Nanobody design against an Algoriphagus response regulator

The target is a response regulator receiver domain-containing protein from Algoriphagus.

Target sequence: MRTKILLIEDSKTLAENLKEIFEVFDYEVLDILTSAEKAMEVISTKKPDLILIDIKLKGIKNGIELAEEIRDKIKIPIVFITSYSGKDVIQKIQHLAPEGIVTKPFTYDALITSIELALANSKRN

Starting nanobody, numbered sequentially rather than by an antibody scheme: EVQLVESGGGLVQPGGSLRLSCAASGFTATVLLTAWFRQAPGKEREFVAESKLVGGPKYGASVVGRFTMSRDDSKNTVYLQMNSLRAEDTAVYYCAAITADEDGRVSYYWGQGTLVTVSS

Predicted structure:
């Protein structure tokens, strides 16, 4: 059974392209959300193995706020995608202890490796 | 222009070895996966081996333990080392690749094939 990913990314083109790339690595993208507002409902009904979140989302709630809500309720690995660099990102999200952070622009090996490490670490816990 | 060119095919006796090469040129995109397929006369195309950008190689059941895939990133070349060859390995061997560009667009490429004949 393939690993199930929930992708939260407001760029529809990037999200659909990532879905096709992930299929090459035997991942299934369960759903693509462009904002945070429906995320908790989808998480509870579709039960992903990993959540990939763009920190900057359109709408009222950003990706950091969504991840805080997820951590309060359920233990699922989170990997962030971000345009932010370095120490600024780490300071904003260190309390969430995300399983991975991938900065834009990213290489596909870095993205896939971050996902694999996040999944492997979650199985050990 | 993106091209995949196979080479290294030929005539070999049963029990012998050959190394196939798949040279890639013109790639400006990331190669996500390179694979070998083969097609014997009158048969459907068969998966032989694959190497993904992340993860170890995988092999078809009929060749596991005898064939080994490797790559040389400095030459943009992937190899298929074929050992302990058998008559049933006679086929045209094709290299294929899946790429993604910087915008994430996925593309698929096939080489023209190289003939391997295993015969006494």

All structures here are computed, and their implications for binding are predictions that no experiment has checked.

1. The first round swaps Gly104→Val in the binder's CDR3, and the variant is predicted to bind more tightly. Glycine offers only a backbone hydrogen bond to target Tyr108. Valine instead bonds through its backbone to target Asn17 and nestles among Leu14, Asn17, Leu18, Ile21 and Tyr108. The gain probably comes from covering this largely nonpolar helical surface. The variant becomes the parent, the design on which further swaps are made.

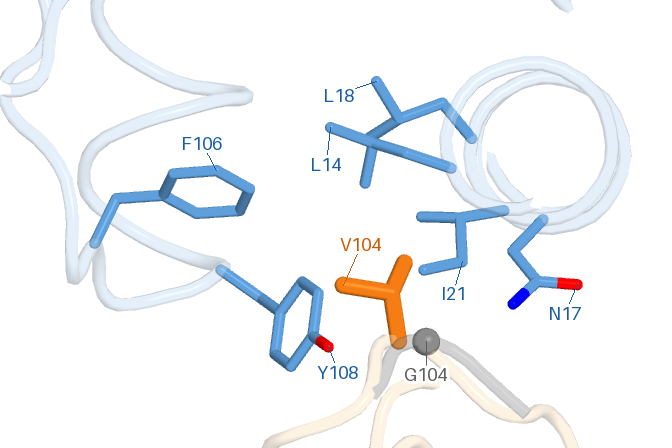
Gly104→Val, with the old residue in gray, the new one in orange, and target Leu14, Asn17, Leu18, Ile21, Phe106 and Tyr108 in blue. In every panel, a dashed line is a polar contact in that particular model; the description keeps to bonds found in a majority of the models.

2. With Leu33→Met in CDR1, Gly55→Arg in CDR2 and Val106→Ile in CDR3, the binder comes out ahead in the prediction. Position 33 still touches target Val24, and position 106 still touches Glu20 and Ile21. Where glycine had no lasting contact, Arg55 lies against target Phe25, hydrogen-bonds to its backbone and forms salt bridges with Asp26 and Glu116. These additions plausibly outweigh the contacts lost by binder Leu32, Lys58 and Tyr108 with target Val24, Asp26 and Glu20, respectively, although no swap is tested alone. All three are carried forward.

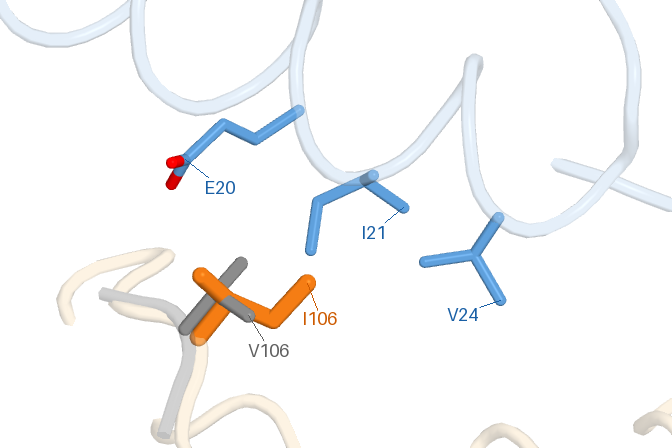
Val106→Ile beside target Glu20, Ile21 and Val24.

3. Leu32→Phe in CDR1 together with Ile106→Lys in CDR3 ranks far lower than the parent. The original leucine sits against target Ile21, Phe25 and Tyr108, and the isoleucine against Glu20 and Ile21. The variant cannot be placed reliably on the target, so its contacts are unknown. The ring may crowd its neighbors, or lysine may cover Ile21 poorly despite the opposite charge on Glu20. Neither swap is kept.

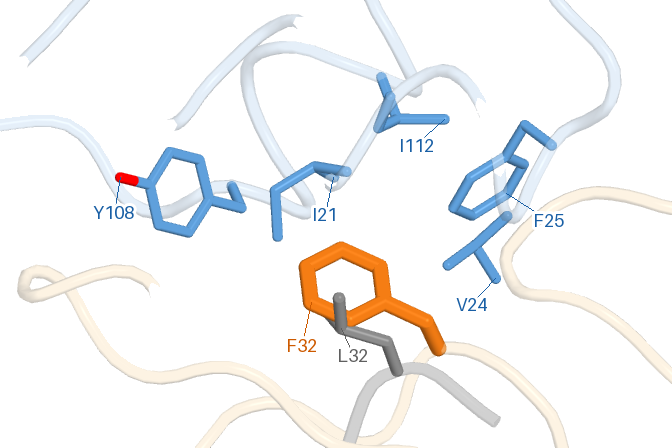
Leu32→Phe with target Ile21, Val24, Phe25, Tyr108 and Ile112.

4. The adjacent CDR2 swaps Leu53→Arg and Val54→Ile are predicted to destabilize the complex greatly. In the parent, Leu53 meets target Phe25, Tyr108 and Asp109, while Val54 meets Asp109 and Ile112. No dependable arrangement emerges for the variant. Arginine could in principle pair with Asp109, but its length and charge may fit badly where leucine lies against aromatic rings; extra bulk at 54 could also contribute. The parent stays.

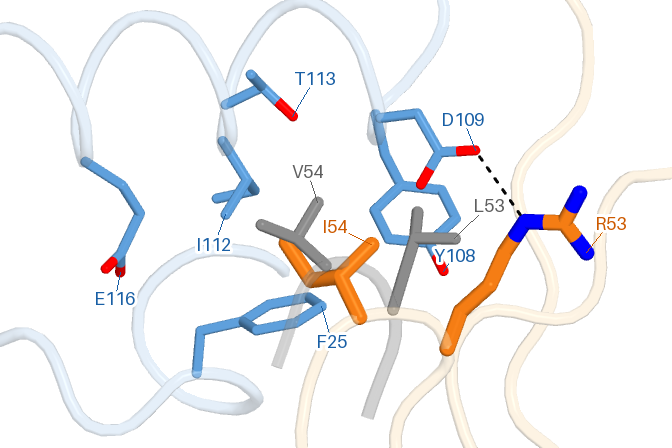
Leu53→Arg and Val54→Ile near target Phe25, Tyr108, Asp109 and Ile112.

5. This round makes Glu102→Gln and Tyr108→Arg in the binder's CDR3, and the result ranks higher. Position 102 has no persistent contact before or after. Binder Tyr108 has none in the parent either, and its replacement only grazes target Glu20, so direct contacts explain little. Both swaps make the loop more positive, which may suit a target face bearing several acidic residues. Both enter the parent.

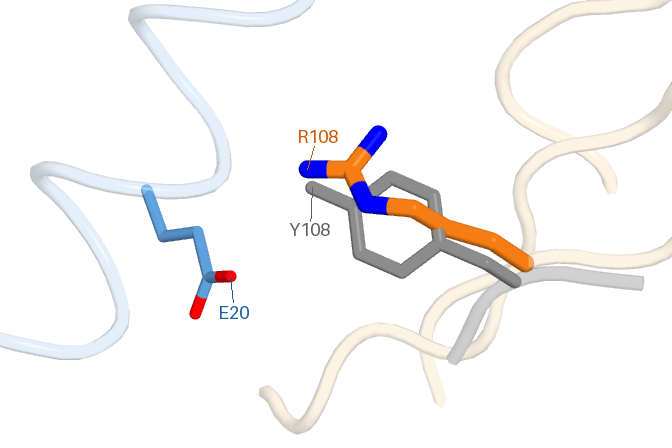
The binder's Tyr108→Arg swap and target Glu20.

6. Pairing Leu53→Ile with Arg55→Tyr in CDR2 leaves predicted binding about the same. Isoleucine retains leucine's contacts with target Phe25 and Tyr108 but not with Asp109. Tyr55 gives up arginine's salt bridges and its bond to the Phe25 backbone, instead resting on target Phe25, Ile112 and Glu116 and hydrogen-bonding to Tyr27 and Glu116. One set of interactions may compensate for the other. The parent is retained.

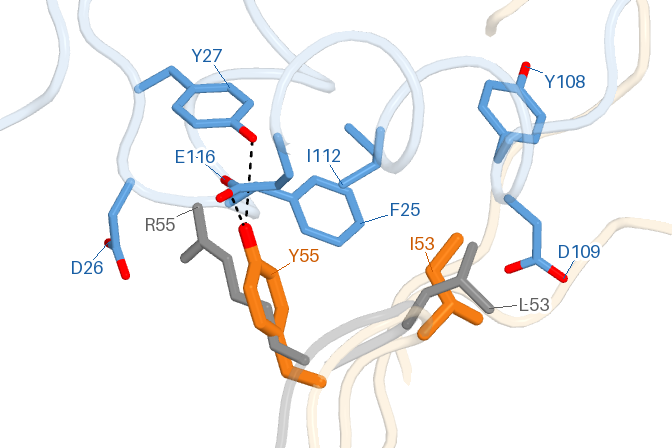
Leu53→Ile and Arg55→Tyr among target Phe25, Asp26, Tyr27, Tyr108, Asp109, Ile112 and Glu116.

7. Leu53→Tyr, made alone in CDR2, gives a binder predicted to bind far more weakly. Leucine fits against target Phe25, Tyr108 and Asp109, whereas the tyrosine variant has no convincing bound position. Here the effect belongs to a single swap. Since isoleucine was tolerated in round 6, the site seems to favor a medium-sized aliphatic side chain over a long, rigid ring. Leucine remains.

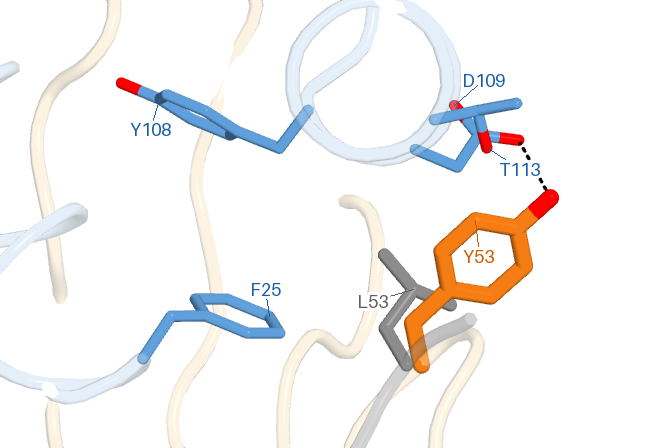
Leu53→Tyr next to target Phe25, Tyr108, Asp109 and Thr113.

8. Thr30→Met in CDR1 and Arg55→Trp in CDR2 come out far behind in the prediction. The swaps remove a threonine that touches target Tyr108 and an arginine that engages Phe25, Asp26 and Glu116, and the resulting model is too uncertain to show what takes their place. Lost salt bridges are unlikely to be the whole reason, given the tyrosine in round 6. The size of tryptophan, the length of methionine or both may interfere. The pair is dropped.

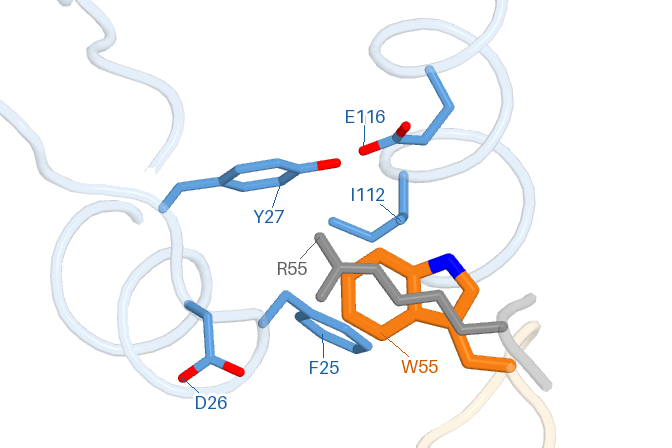
Arg55→Trp alongside target Phe25, Asp26, Tyr27, Ile112 and Glu116.

9. A variant carrying Lys52→Tyr and Leu53→Thr in CDR2 ranks much lower. The parent's Lys52 lies along target Phe25, hydrogen-bonds to the Val24 backbone and pairs with Asp26, while Leu53 covers Phe25, Tyr108 and Asp109. Tyrosine cannot supply that salt bridge, and threonine offers less nonpolar surface than leucine. Either could matter, but there is no trustworthy model of the new interface to consult. The parent is unchanged.

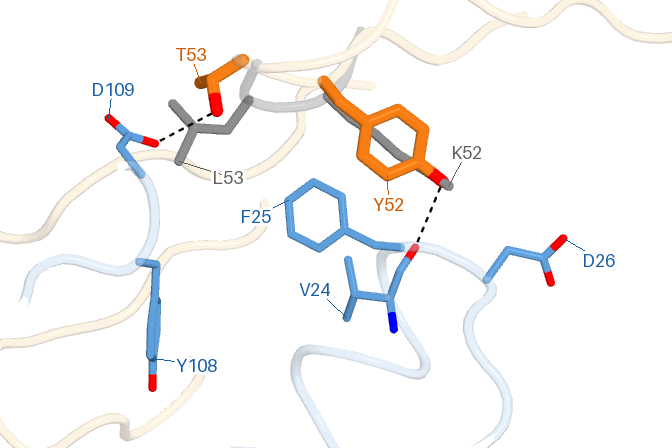
Lys52→Tyr and Leu53→Thr with target Val24, Phe25, Asp26, Tyr108 and Asp109.

10. Combining Pro57→Ile in CDR2 with Val104→Gly and Ile106→Val in CDR3 is predicted to destabilize the complex. Position 57 has no regular target partner in either form, and Val106 still reaches target Glu20 and Ile21. Gly104 regains its backbone bond to target Tyr108 but loses valine's packing and its bond to Asn17. Elsewhere, binder Ala100 picks up target Ile21, and binder Met33 leaves Val24. In light of round 1, the vacated space at 104 is the likeliest cause. None of these swaps is adopted.

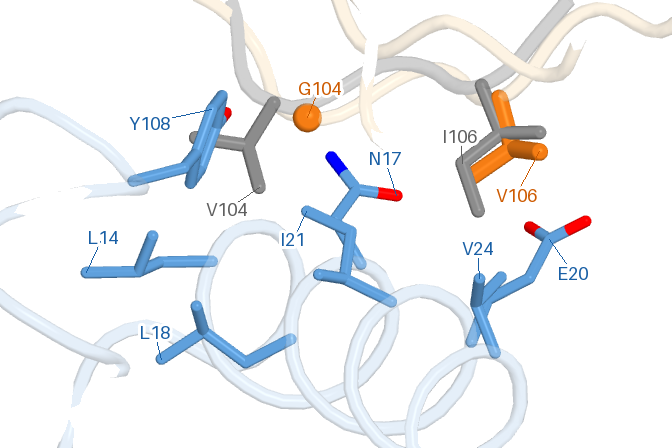
Val104→Gly and Ile106→Val facing target Leu14, Asn17, Leu18, Glu20, Ile21 and Tyr108.

11. With Val104→Leu and Ile106→Leu in CDR3, the nanobody is predicted to bind much more weakly. Leu104 still touches target Leu14, Asn17, Ile21 and Tyr108, but exchanges Leu18 for Phe106, and its backbone bond shifts from Asn17 to Tyr108. Binder Leu106 keeps the same partners as isoleucine. Such modest changes hardly explain so large a drop. Valine and isoleucine both branch next to the backbone, a shape that may seat this loop better, and the parent keeps them.

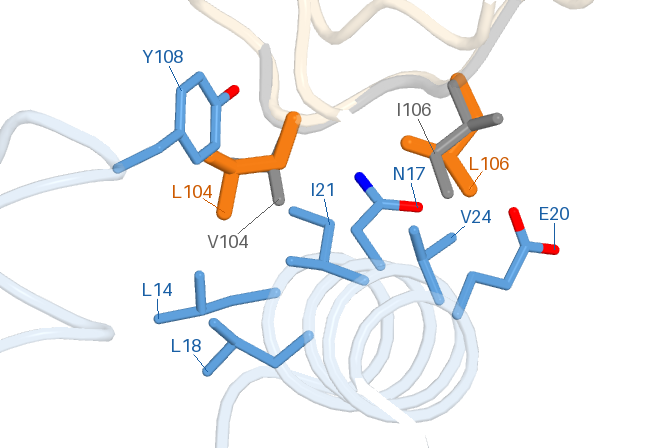
Val104→Leu and Ile106→Leu beside target Leu14, Asn17, Leu18, Glu20, Ile21 and Tyr108.

12. Thr30→Tyr and Leu32→Ile in CDR1, joined by Leu53→Tyr in CDR2, rank far below the parent. All three original residues touch target Tyr108, and both leucines also touch Phe25. How the variant would dock is unresolved. Tyr53 alone produced a similar result in round 7 and could account for this one, so little can be concluded about the CDR1 swaps. All three are set aside.

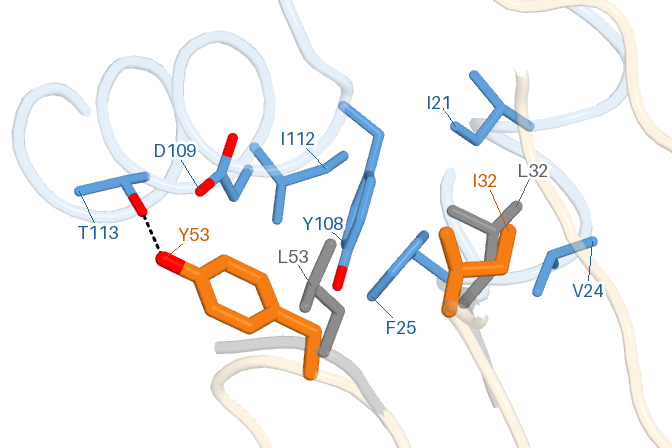
Leu32→Ile and Leu53→Tyr near target Ile21, Val24, Phe25, Tyr108 and Asp109.

13. Met33→Leu in CDR1 plus Arg55→Val in CDR2 comes out roughly level in the prediction. Either residue at 33 rests on target Val24. Val55 touches only target Glu116, without arginine's salt bridges or its interactions with Phe25. Unless Leu33 offsets a loss, those interactions seem to be worth less than they look, perhaps because charged groups must shed water to pair up. The parent continues with Met33 and Arg55.

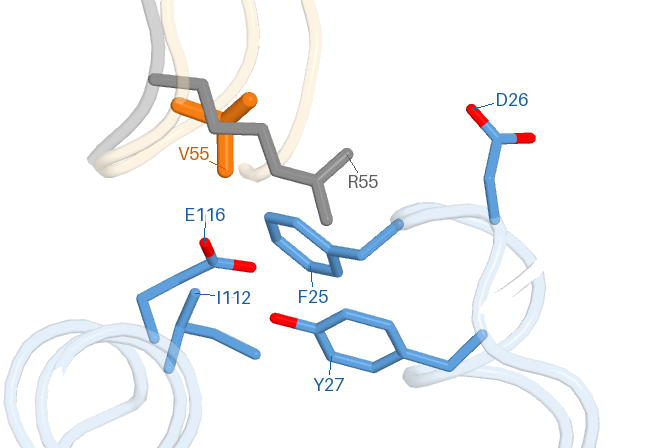
Arg55→Val with target Phe25, Asp26, Tyr27, Ile112 and Glu116.

14. Thr30→Glu, Leu53→Thr and Asp101→Glu, one in each CDR, are predicted to destabilize the complex severely. Glu30 keeps threonine's contact with target Tyr108, adds Thr107 and hydrogen-bonds to the backbone of Tyr108 and Asp109. Thr53 stays on target Phe25 and bonds to Asp109 but loses Tyr108, which Glu101 merely brushes where Asp101 made a backbone bond. Binder Gln102 gains contact with target Phe106, while binder Met33 leaves Val24, Arg55 loses its salt bridge to Asp26, and Asp103 loses its backbone bond to Asn17. The new polar contacts apparently cannot repay these scattered losses, and the variant is discarded.

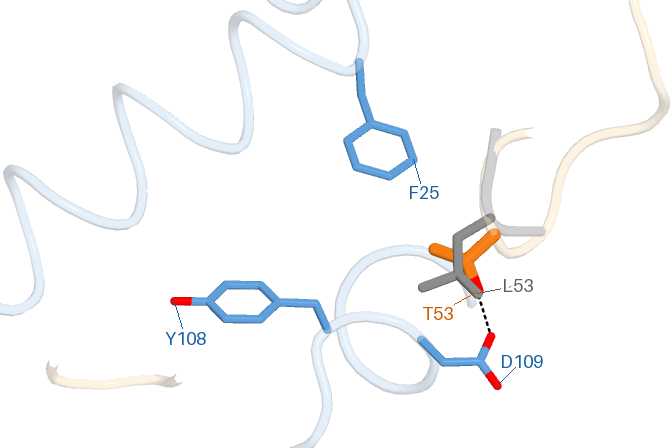
Leu53→Thr beside target Phe25, Tyr108 and Asp109.

15. The binder with Arg55→Gly in CDR2 and Arg108→Tyr in CDR3 comes out far behind in the prediction. Glycine loses arginine's contacts with target Phe25, Asp26 and Glu116, while binder Tyr108 turns a glancing contact with Glu20 into a hydrogen bond. Binder Lys58 recovers its salt bridge to target Asp26, and binder Asp103 loses its backbone bond to Asn17. Because tyrosine and valine were tolerated at 55, the trouble may be the absence of any side chain there, the removal of two positive charges together, or both. The arginines stay.

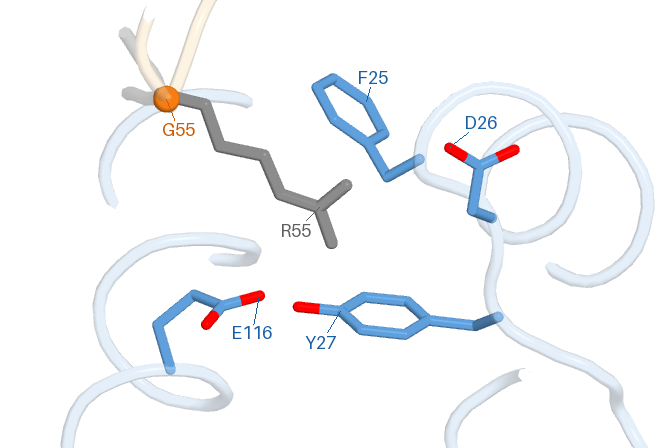
Arg55→Gly and target Phe25, Asp26, Tyr27 and Glu116.

16. Ala29→Gly in CDR1 and Gly56→Ser in CDR2 are together predicted to stabilize the complex. Neither position touches the target consistently before or after, so the contacts offer no explanation. Adding or removing glycine changes the shapes a backbone can adopt, which might help position neighboring binder residues such as Thr30 and Arg55. Both swaps pass into the parent.

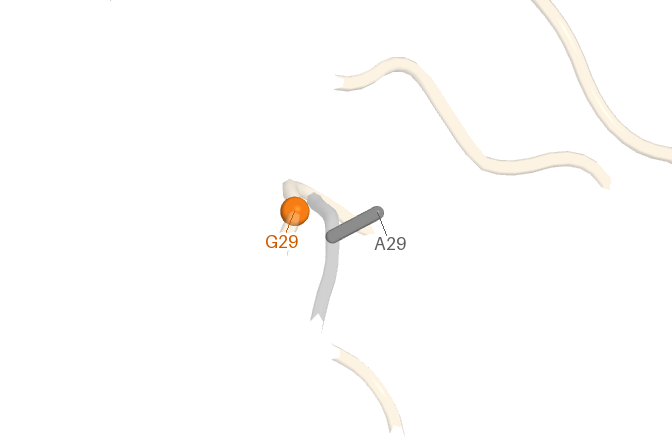
Ala29→Gly, with no target residue near enough to be shown.

17. Leu32→Ala in CDR1 with Ala100→Asn in CDR3 ranks far lower. In the current parent, Leu32 spans target Ile21, Val24, Phe25 and Tyr108, and Ala100 sits against that same tyrosine. The prediction finds no well-defined complex for the variant. Alanine at 32 may leave a hydrophobic gap, while asparagine may force a larger, polar group against the ring. Neither is carried forward.

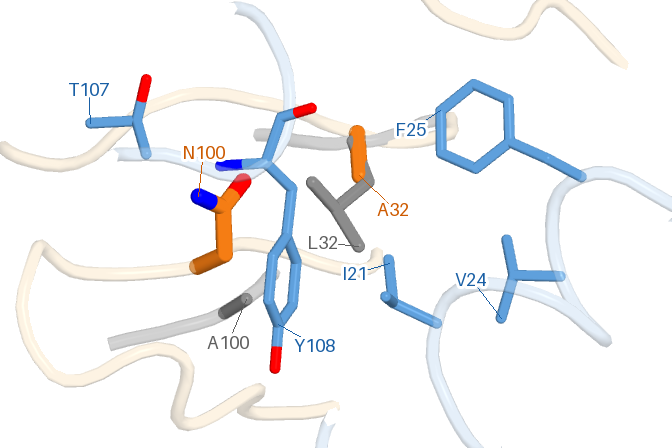
Leu32→Ala and Ala100→Asn with target Ile21, Val24, Phe25, Thr107 and Tyr108.

The best design overall is the parent from round 16, which is predicted to bind far more tightly than the starting nanobody and has a confidently modeled interface. It carries Ala29→Gly, Leu33→Met, Gly55→Arg, Gly56→Ser, Glu102→Gln, Gly104→Val, Val106→Ile and Tyr108→Arg.

Final sequence: EVQLVESGGGLVQPGGSLRLSCAASGFTGTVLMTAWFRQAPGKEREFVAESKLVRSPKYGASVVGRFTMSRDDSKNTVYLQMNSLRAEDTAVYYCAAITADQDVRISRYWGQGTLVTVSS

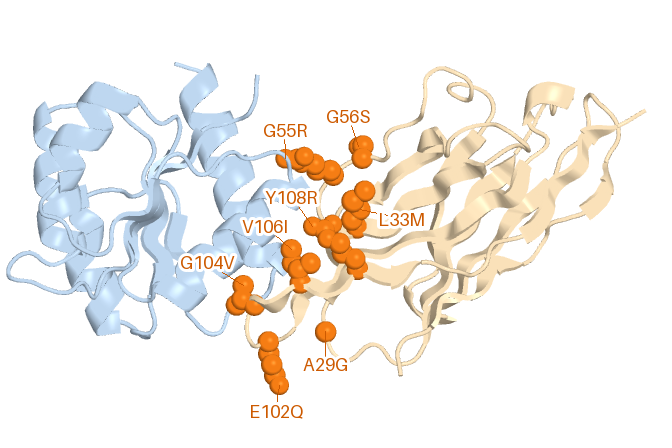
The whole final complex, with the target in pale blue, the binder in pale orange and the side chains that differ from the start as orange spheres.

For this target, the predictions favor closely fitting aliphatic side chains over the helical surface formed by Leu14, Leu18, Ile21, Val24, Phe25, Tyr108 and Ile112. Binder Leu32, Leu53 and Val104 carry the center of the interface, with single swaps supporting valine over glycine at 104 and leucine over tyrosine at 53. Around them, binder Thr30 and Ala100 place small side chains on target Tyr108, Met33 and Ile98 cover Val24, Val54 meets Ile112, and Ile106 meets Glu20 and Ile21.

At the acidic rim, the predictions lean toward positive charge: binder Lys52 pairs with target Asp26, Arg55 pairs with Asp26 and Glu116, and Arg108 lies near Glu20. Position 55 has some latitude, since designs with tyrosine or valine there rank about level with their parent.

The clearest thing to avoid, according to the predictions, is tyrosine at binder position 53. Designs with arginine or threonine at 53, replacements for Thr30, Leu32 or Lys52, glycine or tryptophan at 55, or leucines at 104 and 106 also rank far lower, although each of those swaps came with others. Overall, the models favor preserving the fit of the nonpolar center over adding bulk or hydrogen bonds at its expense.